The target is a DUF1318 domain-containing protein from Pseudomonas.

Target sequence: MNTTRLILPLLASLAGEATAHAENLDQTEARTRIGQVLTCKRTVSPEQFDALVKAAKGQATVQASELSDAEYSLPQPVDVYGKPITQLTAHAASDGEGDFNEFSGVFKGQRVEDIARLSGIGKDDLGHYTQAVGNHDLSLRDESGSTYIACTQDKRSAQ

Starting minibinder: QLPVKKYYARLVTALDGTRYLEISVPKKDLLPGAENLTVDDIREIIAKHEILKKLNFELDSDPDKVKFLPGNKYRVKYTPLN

Predicted structure:
Amino acid sequence: MNTTRLILPLLASLAGEATAHAENLDQTEARTRIGQVLTCKRTVSPEQFDALVKAAKGQATVQASELSDAEYSLPQPVDVYGKPITQLTAHAASDGEGDFNEFSGVFKGQRVEDIARLSGIGKDDLGHYTQAVGNHDLSLRDESGSTYIACTQDKRSAQ
Amino acid sequence: QLPVKKYYARLVTALDGTRYLEISVPKKDLLPGAENLTVDDIREIIAKHEILKKLNFELDSDPDKVKFLPGNKYRVKYTPLN
Repeated sequence: MNTTRLILPLLASLAGEATAHAENLDQTEARTRIGQVLTCKRTVSPEQFDALVKAAKGQATVQASELSDAEYSLPQPVDVYGKPITQLTAHAASDGEGDFNEFSGVFKGQRVEDIARLSGIGKDDLGHYTQAVGNHDLSLRDESGSTYIACTQDKRSAQ
Repeated sequence: QLPVKKYYARLVTALDGTRYLEISVPKKDLLPGAENLTVDDIREIIAKHEILKKLNFELDSDPDKVKFLPGNKYRVKYTPLN
């Protein structure tokens, strides 16, 4: 009978946690979530991704348009597989409410073979570094001695 | 006749400054047996696109220079014309 009286302190601490999350997303947590999006561990809309970048004190360097992806820079890097990313891109399908989205980042000066080894992403039958992660596709590609990582989210397949 | 149900077009500037038209085709939007877009497919996409058809630019028409990237992405170099 007396053991039920010991639960009250735990309930008070849980209420405090919920309030803190609702009011403030700190810069470090925003960067952690951006890393989760880039590795297909978190699903977001383009609007939610923009909000994460802003919470991380990032800036849009190119605004999204009919023919252009949004591009962003971060003042502090996101750590992904132990390597820094400061340049991000967000693609949203122009005709859908997140029917097809892609979020990417750049490992400047990192070779694709090195990122593939760190991530465990292997080659498919076409020689592309790709991995299915649930309903999403995670990929790596070489570009001019740097590596792009991209998470392609096709929400249509979930329905 | 295009081998895709749906595609997404964008203009991209690569890290080295090279300008590409990039076509993304989600896997579920490919018609059966369609694995690669040709330069002629890309020309048809441009001719039907409300914005791209109005732009003044030249595609690199060499079929060997269509880049096939992860995620069913196709890149063709373009040059803006004045």

Every structure and outcome here is computed, and none rests on a measurement.

The first design makes four replacements in the starting binder: A9R, R10S, P70K and K73S. Binder Arg10 forms a salt bridge with target Asp69 and lies against His91, Pro70 rests on target His128 and Arg141, Lys73 pairs with target Glu102, and Ala9 grazes the surface. Predicted affinity comes out far behind that of the parent, the best design so far, which changes only when a variant beats it. No reliable pose emerges, so the cause is uncertain.

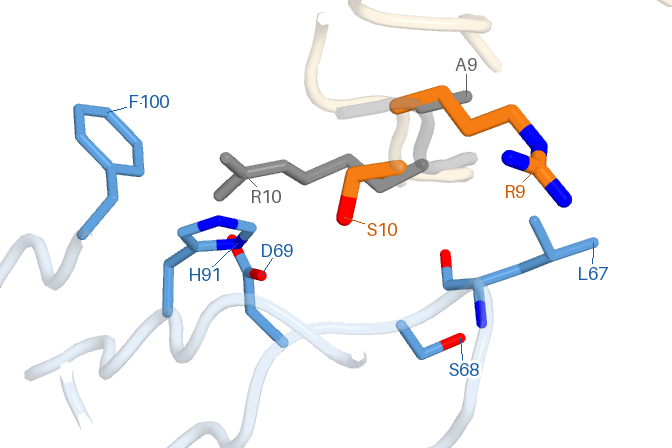
R10S and A9R overlaid on the parent's pose near target Leu67, Asp69 and His91, with old side chains gray, new ones orange and target residues blue. Throughout, dashed lines are the polar contacts of just the one model drawn; some don't hold up in repeat predictions, and the text doesn't count them.

P70Q alone replaces the loop proline resting on target His128 and Arg141. Its predicted effect on binding is strongly unfavorable. The binder again cannot be placed with confidence. Proline's ring may hold the loop in a shape that flexible glutamine cannot maintain.

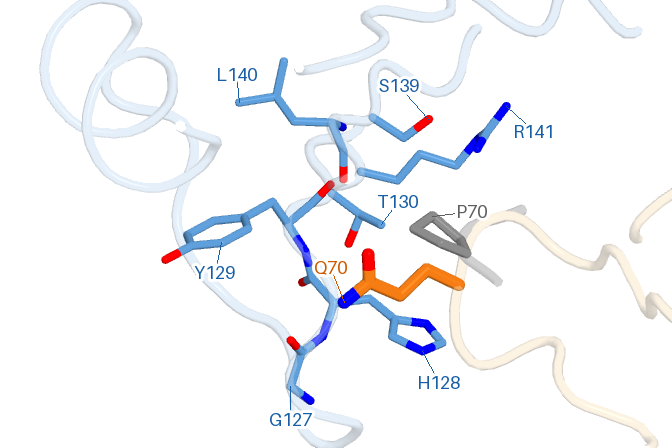
P70Q overlaid on the parent's pose near target His128 and Arg141.

K6D reverses the charge of a loop lysine paired with target Asp95. It is predicted to make the binder far less potent than the parent. Asp6 only brushes target Glu97, Gly98 and Asp99, an acidic stretch that probably repels it.

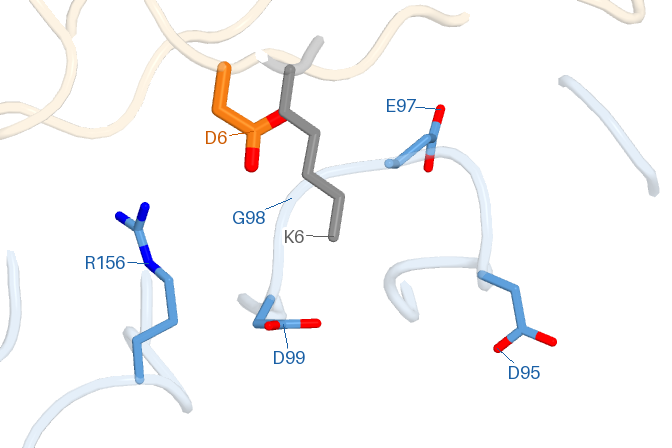
K6D beside target Asp95, Glu97 and Asp99.

L52F enlarges a loop leucine that sits against target Leu67. Modelled affinity comes out behind the parent's. Phe52 keeps the contact, but its flat ring may fit less well than a branched chain.

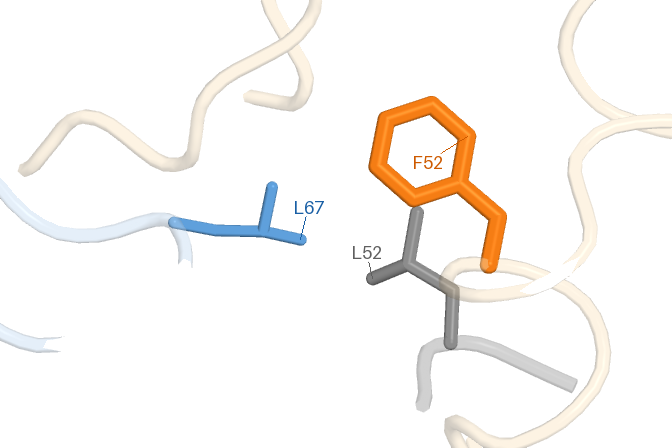
L52F beside target Leu67.

S24G removes a second-strand side chain that skims target Phe100. The computed effect on binding is about null, and the parent stays. Gly24 makes no lasting contact, and binder Lys6 loses its bridge to target Asp95. This suggests that K6D suffers more from the added acid than from the missing bridge.

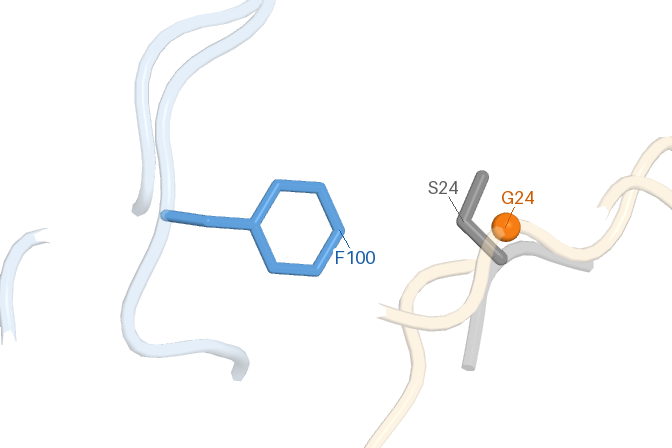
S24G beside target Phe100.

R10Q, L52K, L55F and K73R alter the bridges to target Asp69 and Glu102, along with two leucines near target Leu67. Together they are expected to leave the binder much less potent. No dependable pose is found. Losing Arg10 or putting charge into a hydrophobic contact could each contribute.

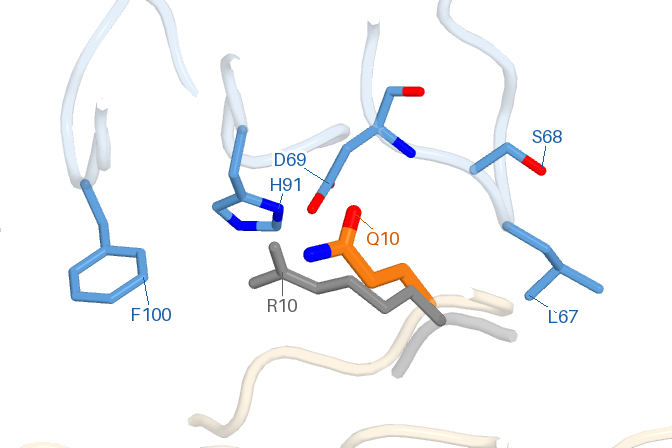
R10Q overlaid on the parent's pose near target Asp69 and His91.

The next design combines Y8F, L11I, D16T and P70K. Binder Tyr8 covers target Ala93 and Phe100, Leu11 hydrogen-bonds backbone to backbone with target Leu67, Asp16 grazes target Ser144, and Pro70 meets target His128 and Arg141. Predicted affinity falls far behind the parent's. The binder adopts a different pose, in which none of the four new residues holds a contact. Given P70Q, losing the proline is a plausible cause, though it is not isolated here.

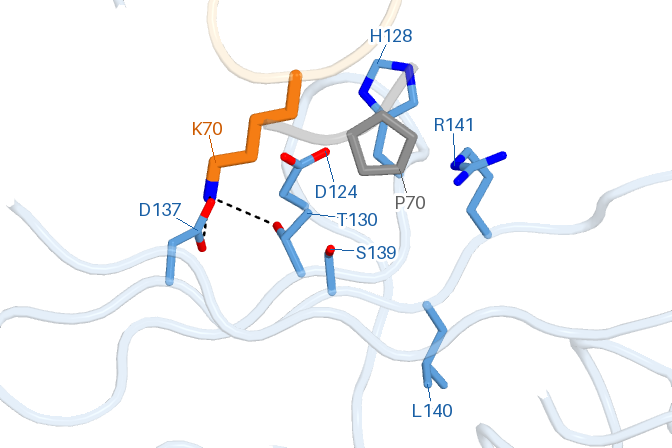
P70K with target His128, Asp137 and Arg141.

G71I adds a branched hydrophobic side chain at a loop glycine that has no stable target contact. Its predicted effect on binding is favorable, and this design becomes the parent. Ile71 lies against target Phe100 and Thr152, probably burying surface that glycine leaves open. Binder Arg10 gains hydrogen bonds to the backbone of target Glu66 and Ala92. Binder Pro70 loses its packing, hinting that its value lies partly in shaping the loop.

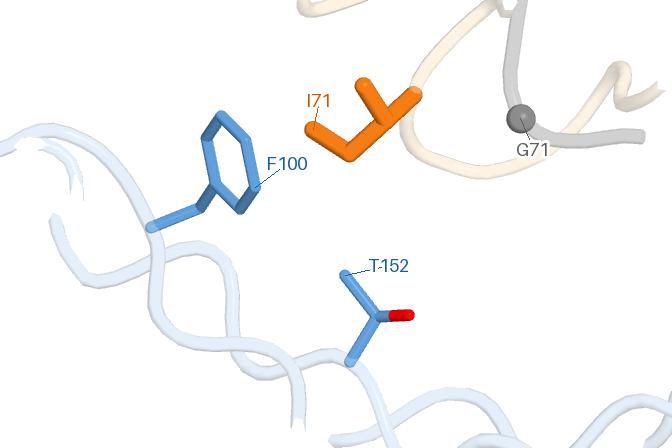
G71I near target Phe100 and Thr152, with the old binder overlaid on the new pose.

R10K, I51E, L52V and F68M come together. Binder Arg10 reaches target Asp69, His91 and Ala92, Ile51 and Leu52 both touch target Leu67, and Phe68 leans on target His128. The set is predicted to render the binder far less potent. Lys10 keeps the salt bridge but loses target His91 and Ala92, while Met68 makes no steady contact. Glu51 and Val52 still touch target Leu67. Charge alone may be insufficient at position 10, although the other replacements could also explain the loss.

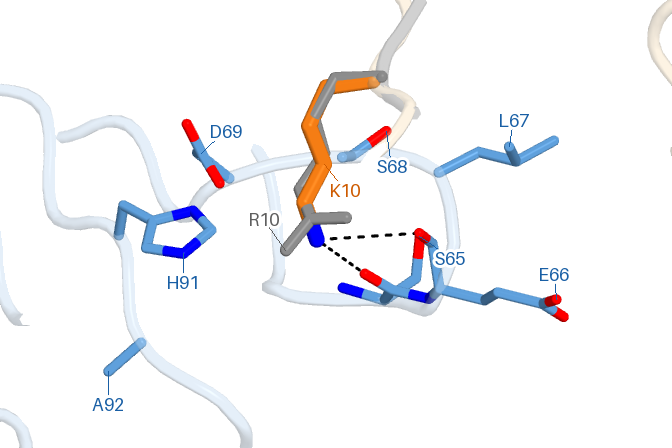
R10K among target Glu66, Asp69, His91 and Ala92.

Another design carries A9P, I51V, L55V and P63K. Binder Ile51 sits on target Glu66 and Leu67, Ala9 and Leu55 skim that patch, and Pro63 has no regular partner. Computed affinity comes out ahead, and all four replacements join G71I in the parent. Their own contacts hardly change. Elsewhere, binder Lys27 gains a salt bridge to target Asp137, and binder Leu15 and Leu69 settle against target Glu143 and Arg141, respectively, while binder His49 and Lys67 lose contacts. A subtle reseating may be responsible, but no single replacement can be credited.

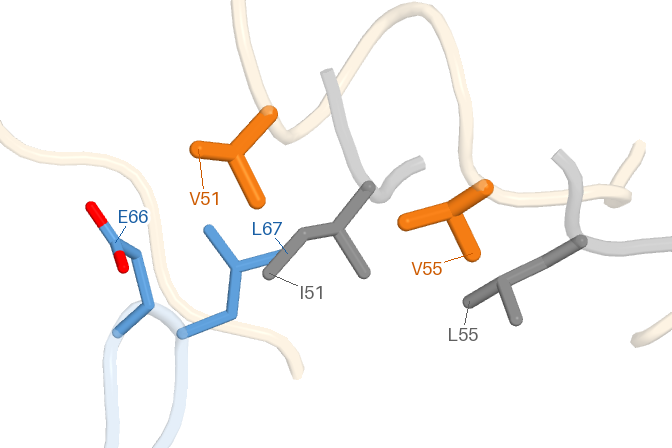
I51V and L55V beside target Glu66 and Leu67.

L52F is tried on this new parent, where Leu52 still meets target Leu67. The modelled effect on binding is unfavorable. This time Phe52 has no persistent target contact, and binder Ile71 slips off target Ser139. The ring seems a poor fit in either background.

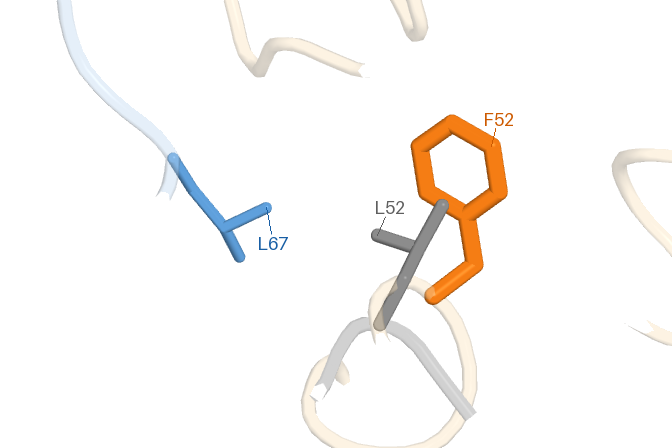
L52F near target Leu67.

D40E lengthens an acidic side chain in the binder's helix that has no steady target contact. It is expected to leave the binder about equally potent and is not kept. Glu40 also finds no partner, which likely explains the indifference.

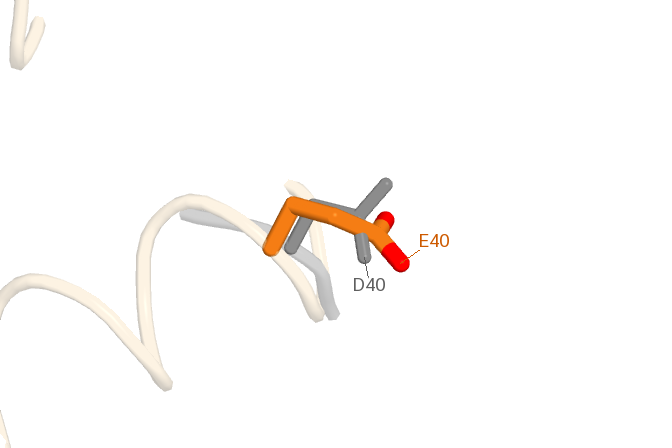
D40E, with no target residue near enough to draw.

L2P replaces a leucine near the binder's N-terminus that does not engage the target. Predicted affinity comes out about even, so the parent stands. Pro2 also stays out of the interface, where its rigidity presumably matters little.

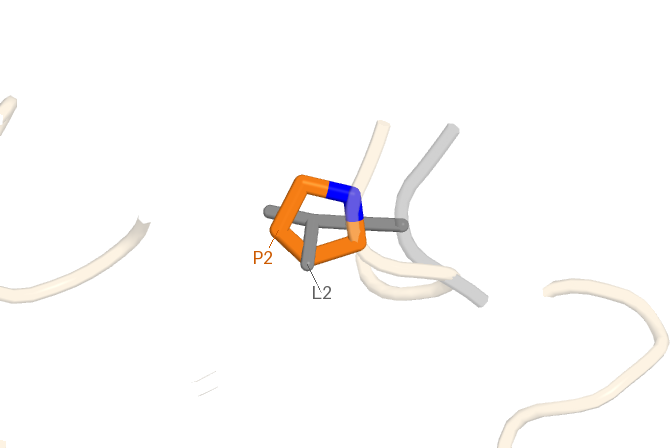
L2P, with no target residue within drawing range.

R10A, K28L, D29N and I71M span several patches. Binder Arg10 bridges to target Asp69, Lys28 and Asp29 engage target Arg156, and Ile71 now nestles among target Thr130, Asp137, Ser139 and Thr152. The computed effect on binding is strongly unfavorable. Ala10 merely grazes target Leu67. At target Arg156, Leu28 keeps only packing and Asn29 trades a salt bridge for a hydrogen bond. Met71 retains its neighbors except target Thr130. The lost charge pairs are a likely cause, though the effects cannot be separated.

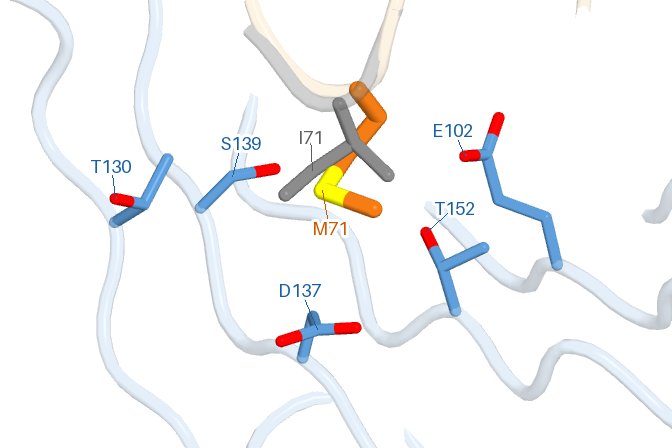
I71M among target Thr130, Asp137, Ser139 and Thr152.

R75E reverses the charge of a strand arginine that pairs with target Glu143 but also lies near target Arg141. It is predicted to leave potency about unchanged and is not carried forward. Glu75 only just reaches target Arg141. Losing an attraction and a repulsion together may cancel out.

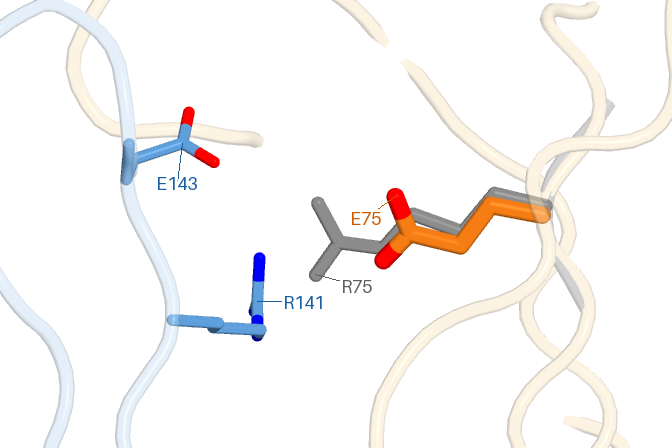
R75E near target Arg141 and Glu143.

P9Y, R10Q, S24W and D29E are made together. Binder Pro9 skims target Glu66 and Leu67, Ser24 touches target Phe100, and Arg10 and Asp29 bridge to target Asp69 and Arg156, respectively. Modelled affinity comes out far behind the parent's. With no trustworthy pose, the loss of Arg10 and crowding by the new aromatic rings remain only possible explanations.

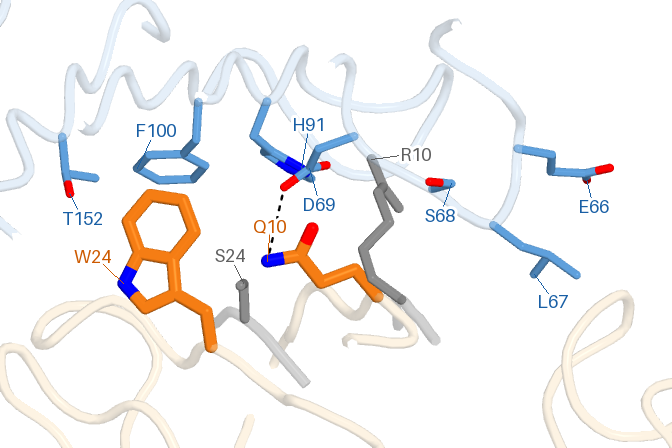
R10Q and S24W overlaid on the parent's pose near target Asp69, His91 and Phe100.

L52M puts an unbranched side chain in place of the leucine against target Leu67. Its predicted effect on binding is unfavorable. Met52 keeps that contact, but binder Arg10 leaves target Leu67, Ser68 and the Ala92 backbone, bonding instead to target His91 and Glu102. Leucine's shape may help seat this whole edge of the interface.

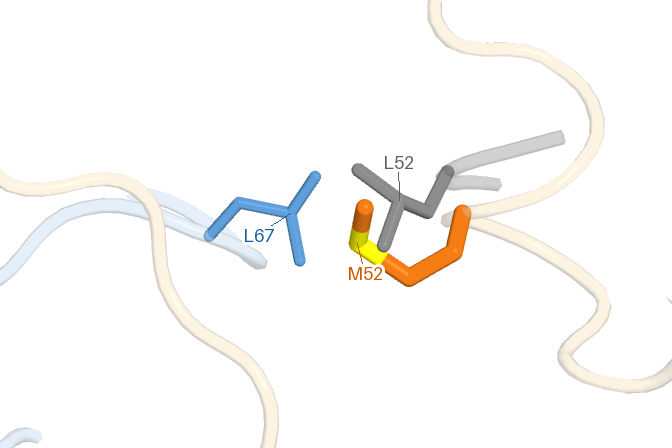
L52M beside target Leu67.

The best design overall carries A9P, I51V, L55V, P63K and G71I, and is predicted to bind far better than the starting binder.

Final sequence: QLPVKKYYPRLVTALDGTRYLEISVPKKDLLPGAENLTVDDIREIIAKHEVLKKVNFELDSDKDKVKFLPINKYRVKYTPLN

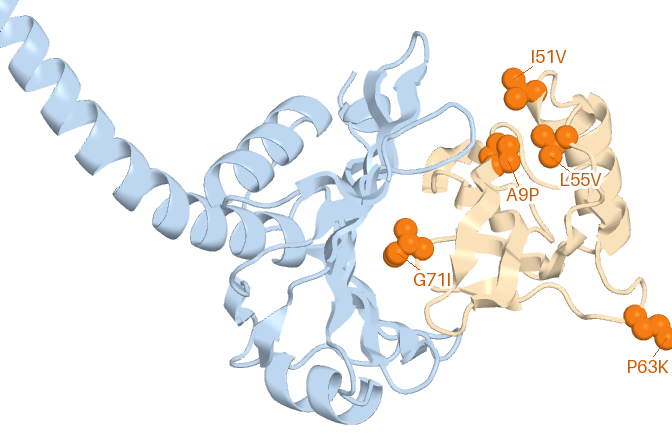
The final complex, with the target pale blue, the binder pale orange and the side chains that differ from the start as orange spheres.

The predictions favor a binder whose first strand carries the interface, with Leu11 backbone-bonded to target Leu67, Tyr8 over target Ala93 and Phe100, and Arg10 reaching target Asp69, His91 and Ala92. Every design lacking that arginine fares far worse, although none changes it alone. Around target Leu67 they favor branched aliphatic residues, with valine accepted at binder position 51 and leucine preferred to phenylalanine or methionine at 52. They also favor proline at binder position 70, followed by a hydrophobic isoleucine that reaches target Thr152, the only replacement that helps when tried alone.

Around these positions, the favored design rests binder Phe68 on target His128 and pairs binder Lys6, Lys27, Asp29 and Lys73 with target Asp95, Asp137, Arg156 and Glu102, respectively, though none of these contacts is shown to be essential. Binder positions 2, 24, 40 and 75 each tolerate a replacement without gain. The predictions argue against an acid at position 6, against giving up Pro70 or Leu52, and, less directly, against replacing Arg10.